The binder covers a patch on an ABM domain-containing protein where a helix offers proline, threonine and leucine side chains among serines and arginines. Beside it lie a glycine-containing loop and a stretch bearing acidic residues.

Target sequence: MIAVIFEVWPADGEKQHYLDIAASLRAGLETIDGFLSVERFQSISNPQKMLSLSFFRDEEAVKAWRNTPPHRTAQSLGRSGVFSDYRLRIAHVMRDYGLQDREEAPADSRVAHPAEGSVSG

The starting design is a 67-residue minibinder that meets this patch with two helices: SEEEKRERLEALMKAFKTMLYVFMRRMRKAMEEMSGEERRRAMRKITRQFMLGMEDLMEILMEVLSQ

The two are predicted to dock like this:
């Protein structure tokens, strides 16, 4: 699983343009084989900072999305100065676990905080 | 399809308009808020970013038109 972590600072007065671009990409993104999810967040400490967090099955899915005309158009807009800054990180997800889903939790964390079913059983 | 191609062309036209609007706004802001060498550096940066974005959009346009 690949995480795509995109931090963006829209230029002053351009936040709505960023949001419009992001909305226009949604339909195309959902058609990508290997797209899993996307969500956007606003920074609490800096309301002008946005975060886009998306997950893909593999790097091939990320590459397929990145090469679509809608995504390339959005990159062009970003490079033209619609963003005052941005930072992109592409990462392998080494472990994926939660409060209930403990299968991929580290061994020390699984011993300390076992799944509720395993604790009771 | 011809409808998808039309939608792509409309999106590109909107992107060109947005890019031009942002360029003009940033140039005006530099003229109003900066002076001297700081202004010249900002205007050069703004122009370079605009030209890079326009080059990218023109490339995408040519691909859409050739499909």

The structures here are models, so every effect on binding should be read as a prediction rather than a measurement. Each mutant is compared with the template, meaning the best design so far, and all mutations are in the binder.

Following Ala11Met, the target is predicted to be bound better than by the starting template. The alanine, in helix 1, has no steady partner, whereas methionine reaches target Pro69, Pro70 and Thr73. Covering this largely nonpolar surface probably outweighs the contact lost between binder Leu57 and target Thr73. Met11 is carried forward.

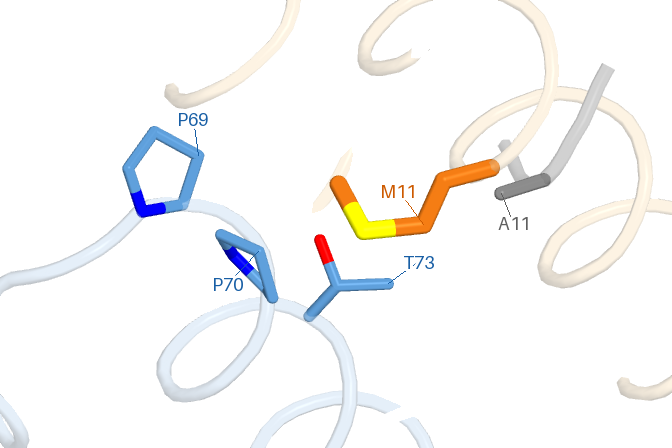
Ala11Met beside target Pro69, Pro70 and Thr73, with the old side chain gray, the new one orange and target residues blue. These views use one predicted model apiece and draw its polar contacts as dashes; a bond that most other predictions lack is treated as absent in the text.

The Arg26Thr mutant is dropped, with far worse predicted binding. The helix 1 arginine only grazes target Ser80 and Gly81, yet with threonine the binder cannot be placed reliably. Such light contacts do not explain so large a loss.

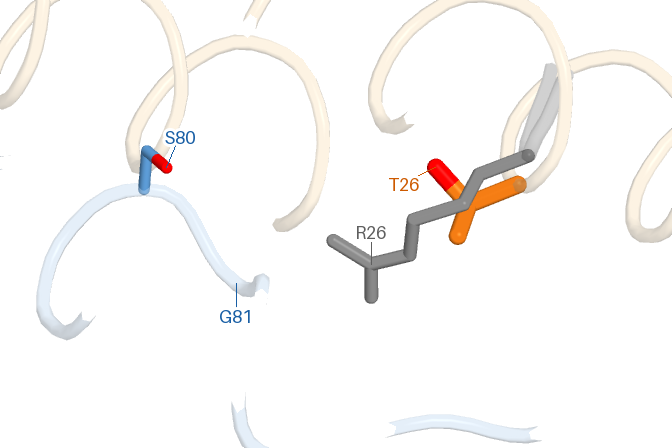
Arg26Thr with target Ser80 and Gly81.

With Ala15Thr, modelled binding weakens. The helix 1 alanine rests against target Leu77, where a branched, polar side chain may fit poorly, although the mutant's position is too uncertain to confirm this.

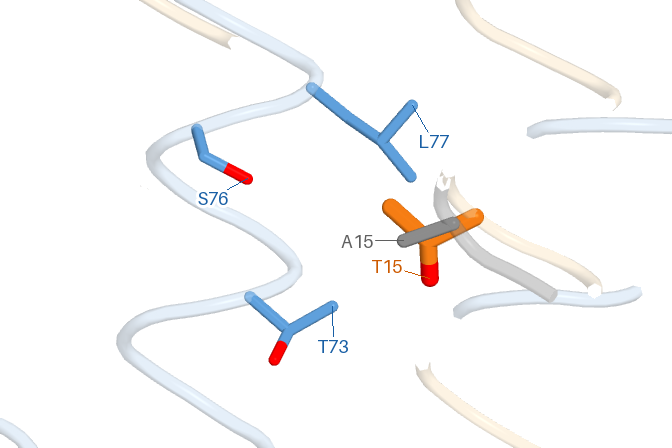
Ala15Thr with target Thr73, Ser76 and Leu77.

Leu52Glu, when placed in the template, leaves predicted binding about where it was. The helix 2 leucine brushes target Arg79, but glutamate forms no lasting salt bridge there. Contacts gained elsewhere bring no clear benefit, and leucine stays.

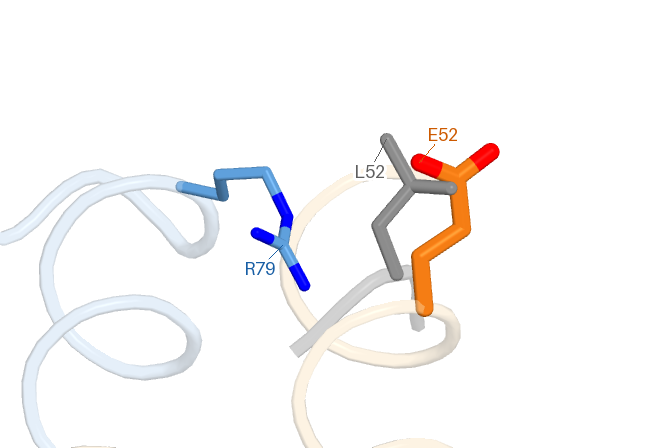
Leu52Glu with target Arg79.

In the Arg25Met mutant, computed binding is about as strong as in the template. The helix 1 arginine forms a salt bridge with target Glu14 and a hydrogen bond to the target Asp12 backbone; methionine loses both. New packing, of binder Thr18 on target Val82 and binder Tyr21 on target Glu14, may compensate. The template is unchanged.

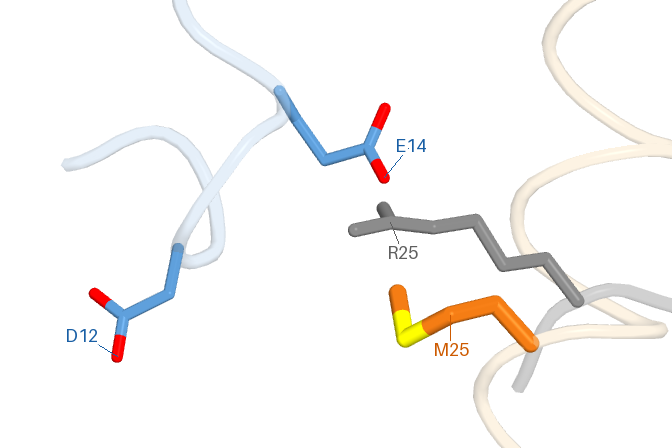
Arg25Met with target Asp12 and Glu14.

Following Ala15Gly, the target is expected to be bound worse than by the template. Without the methyl group that leans on target Leu77, the residue only skims the surface, and glycine also tends to destabilize helices. Since threonine fares worse too, alanine appears well sized for this spot.

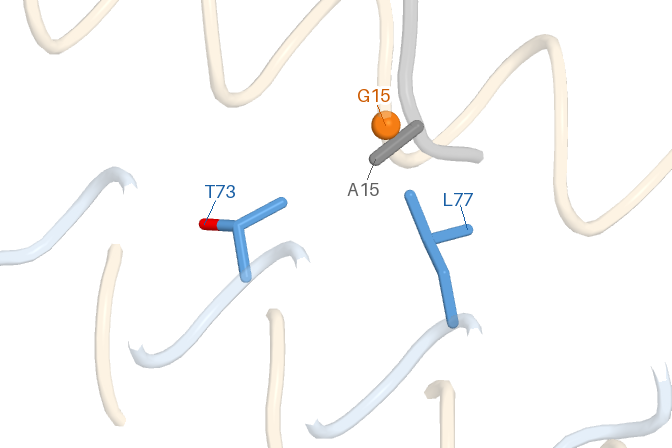
Ala15Gly with target Thr73 and Leu77.

The Ile60Leu mutant is a keeper, predicted to bind better. Both side chains lie against target Arg72 and Thr73 from helix 2, while binder Lys29 loses its salt bridge to target Asp12. The contacts leave the gain unexplained, though leucine's greater preference for helices could contribute. Leu60 enters the template.

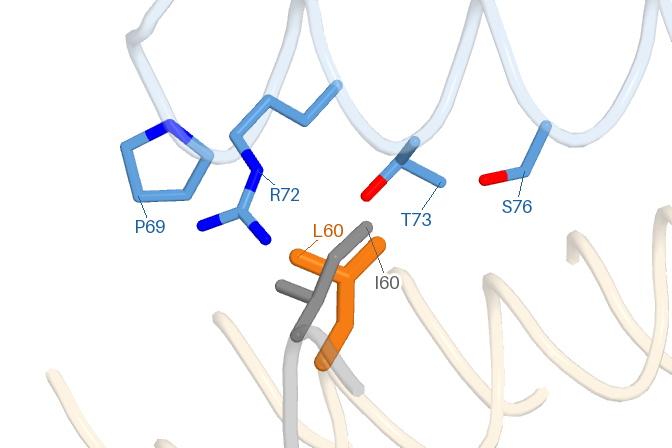
Ile60Leu with target Pro69, Arg72, Thr73 and Ser76.

With Thr18Ala, predicted binding weakens. In this template, the helix 1 threonine nestles against target His17, Leu77 and Val82, while alanine scarcely reaches the first two. The smaller side chain probably leaves a gap in this arrangement, and Thr18 is retained.

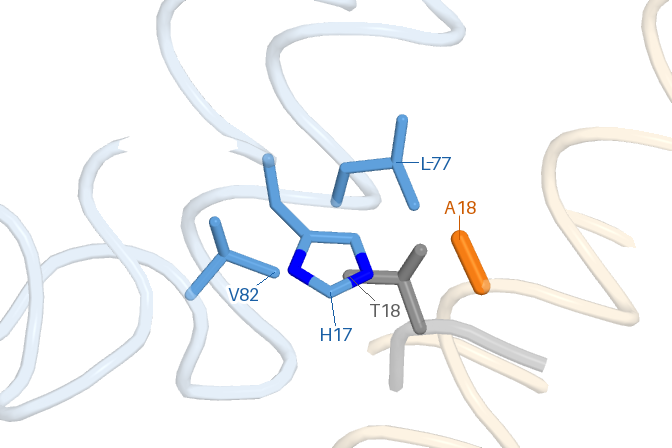
Thr18Ala with target His17, Leu77 and Val82.

Gln49Phe, when placed in the template, shifts computed binding sharply for the worse. The helix 2 glutamine sits against target Ser80, and the mutant yields no dependable complex. A bulky ring unable to replace an amide's hydrogen bonding may suit this polar site poorly.

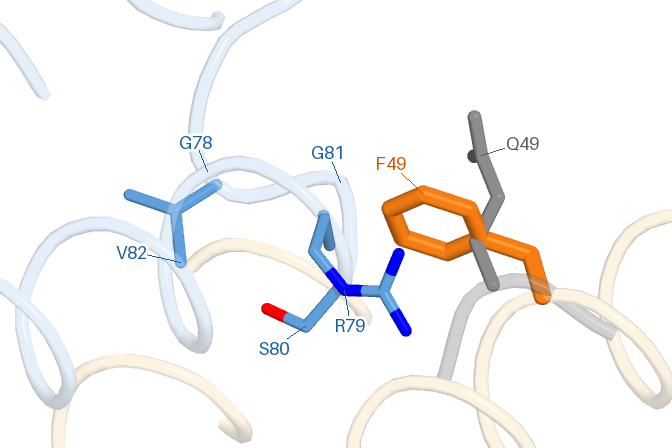
Gln49Phe laid onto the earlier design's pose, with target Gly78 through Val82.

In the Met19Ala/Leu60Ile mutant, the predicted hold on the target is far stronger than in the template. Met19, in helix 1, lies across target Ser76, Leu77 and Ser80, a surface that alanine hardly meets. The restored Ile60 keeps target Arg72 but not Thr73. Elsewhere, binder Val22 and Arg26 both gain packing against target Gly81, and Arg26 hydrogen-bonds to its backbone, while binder Ala15, Thr18 and Arg25 give up contacts.

Removing the methionine's bulk may let the binder settle against the loop, but the mutations arrive together, so neither can take the credit alone. Both are carried forward.

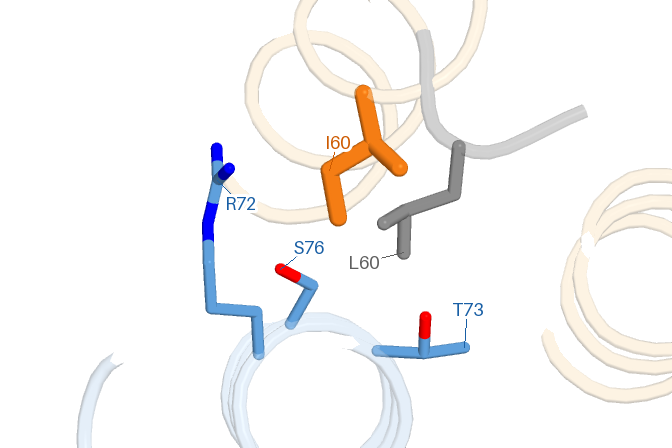
Leu60Ile with target Arg72, Thr73 and Ser76.

Following Lys45Glu, the target is predicted to be bound far worse than by the new template. The helix 2 lysine donates a hydrogen bond to the backbone of target Ser84, which glutamate cannot do. Binder Val22 and Arg26 also lose target Gly81, suggesting that the lysine helps seat the binder along the loop.

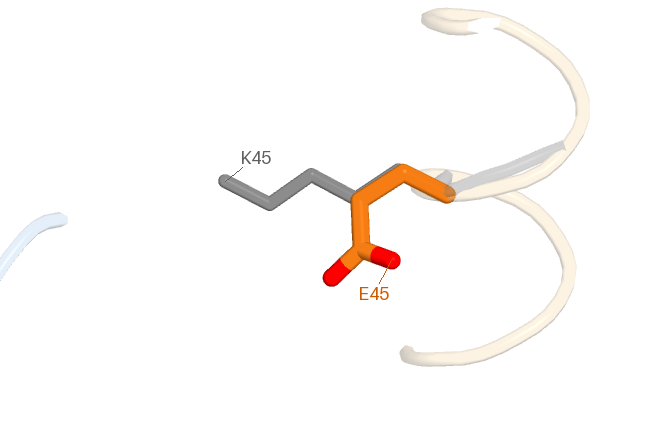
Lys45Glu, with the old binder laid onto the new pose and no target residue near enough to draw.

The Leu57Arg mutant is discarded, as its modelled binding is far worse. The helix 2 leucine rests on target Ser76, and arginine adds hydrogen bonds to that serine and to Ser80. However, binder Arg26 loses target Gly81, and binder Gln49 loses its bond to the target Phe83 backbone. The new hydrogen bonds apparently cost more valuable ones.

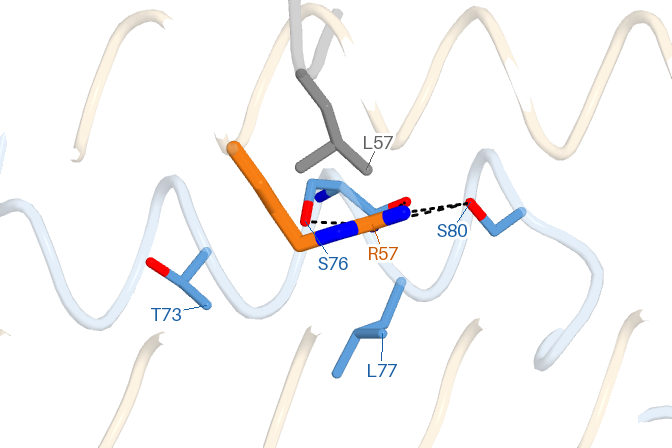
Leu57Arg with target Thr73, Ser76, Leu77 and Ser80.

With Arg26Thr in the current template, predicted binding weakens greatly. The arginine now lies against target Ala11 and Gly81 and hydrogen-bonds to the latter's backbone. Threonine is probably too short to do the same, and again no trustworthy placement emerges.

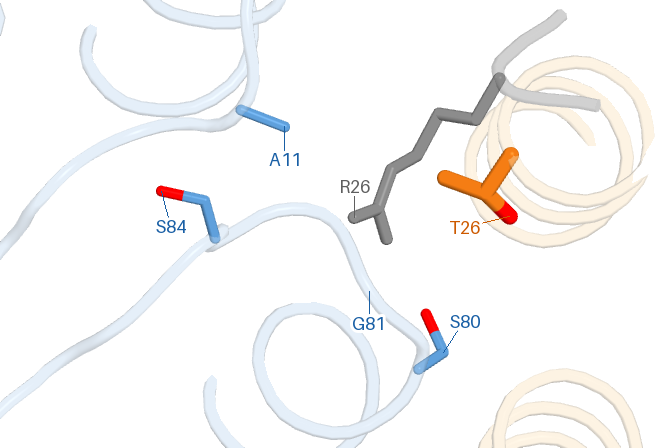
Arg26Thr with target Ala11, Ser80, Gly81 and Ser84.

Thr18Ala, when placed in the current template, favorably shifts computed binding. Since Met19Ala/Leu60Ile, the threonine has packed only against target Leu77, and alanine preserves that contact. With little left to lose, shedding a hydroxyl and gaining a good helix former may now pay off. A mutation can thus reverse its effect as its surroundings change. Ala18 joins the template.

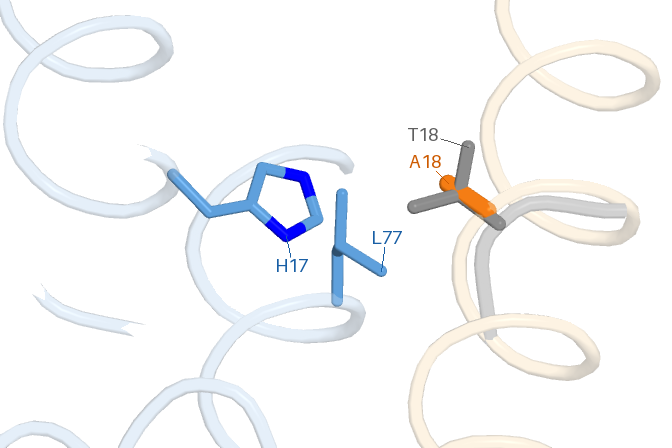
Thr18Ala with target His17 and Leu77.

In the Leu12Phe/Lys45His mutant, binding is expected to be far weaker than in the template. Leu12, in helix 1, only grazes target Thr73, while Lys45 bonds to the target Ser84 backbone. The mutant has no reliable bound structure. Losing the lysine is a plausible cause, given Lys45Glu, but the phenylalanine may also contribute.

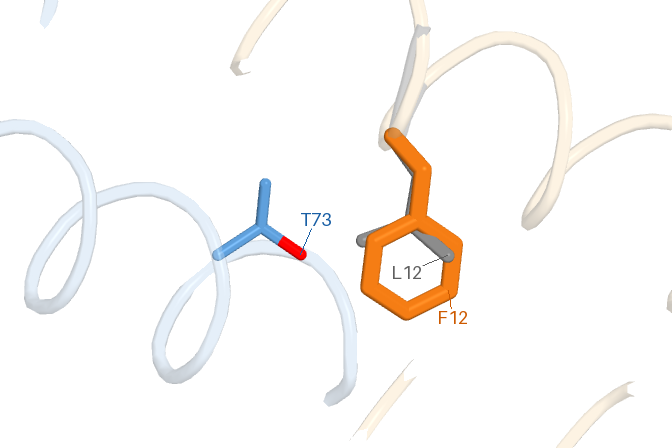
Leu12Phe laid onto the earlier design's pose, with target Thr73.

Following Ala18Ile, the target is predicted to be bound far worse than by the template. Isoleucine keeps target Leu77 and adds His17, but packing is lost between binder Arg26 and target Ala11, and between binder Lys29 and target Asp12. Its branched bulk may wedge helix 1 away from that loop, consistent with alanine outperforming threonine in this background.

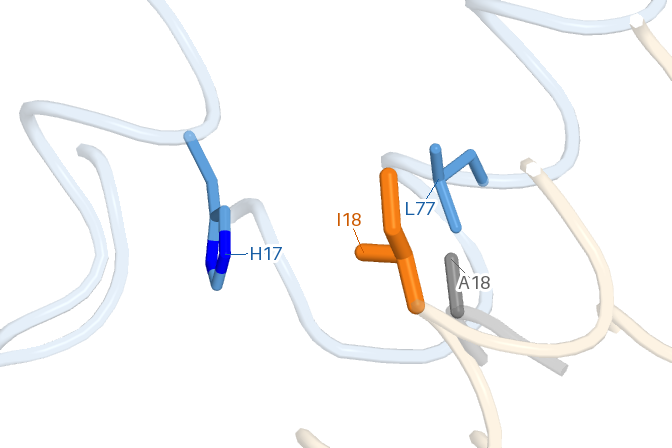
Ala18Ile with target His17 and Leu77.

The Val22Ala mutant is dropped, with far poorer computed binding. The helix 1 valine fits against target Glu14, Gly81 and Val82. Alanine no longer reaches Gly81, and binder Arg26 loses its hydrogen bond there, so the valine probably both fills space and steadies its neighbor.

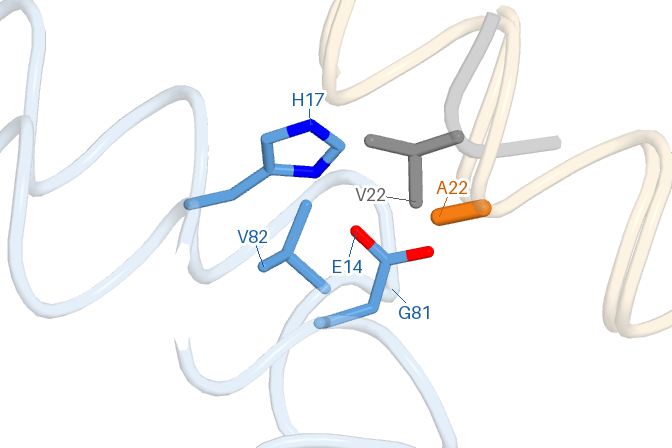
Val22Ala with target Glu14, His17, Gly81 and Val82.

With Met11Leu, predicted binding holds roughly steady. Both side chains cover target Pro70 and Thr73, suggesting that nonpolar reach matters more than methionine itself. Met11 stays.

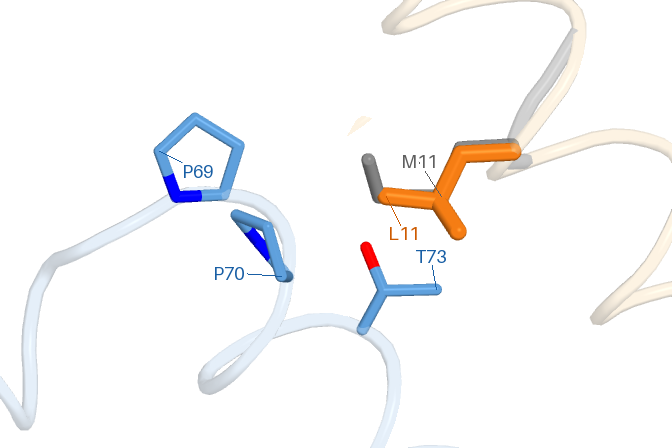
Met11Leu with target Pro69, Pro70 and Thr73.

The best design overall is Ala11Met/Thr18Ala/Met19Ala, with position 60 back at isoleucine. Its interface is modelled with confidence, and it is predicted to bind far better than the start.

Final sequence: SEEEKRERLEMLMKAFKAALYVFMRRMRKAMEEMSGEERRRAMRKITRQFMLGMEDLMEILMEVLSQ

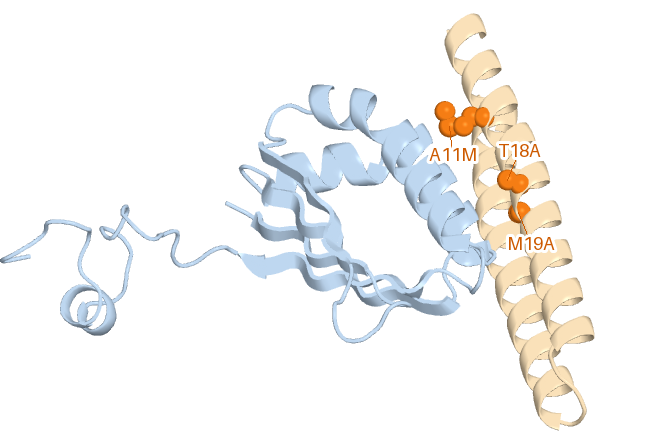
The final complex, with the target pale blue, the binder pale orange and the Ala11Met/Thr18Ala/Met19Ala side chains as orange spheres.

The predictions favor a binder seated closely along target Gly81 through Ser84. Long hydrogen-bond donors, binder Arg26, Lys45 and Gln49, reach the backbone there, while Val22 supplies compact nonpolar packing. Along the target helix, they favor methionine or leucine at binder position 11 and leucine over arginine at 57. Binder Asp56 and Glu63 pair with target Arg79 and Arg72, respectively, though their importance is untested.

Near target Leu77, the favored side chains are small: alanine at binder positions 15, 18 and 19, with Ala19 tested only alongside Ile60, and Ala18 helping only after that pair. Binder positions 25 and 52 each tolerate the substitution tried in an earlier template. The changes to avoid are glycine or threonine at 15, isoleucine at 18, shrinking Val22, replacing the long donors, and adding contacts at the expense of the predicted grip on the target's Gly81 loop.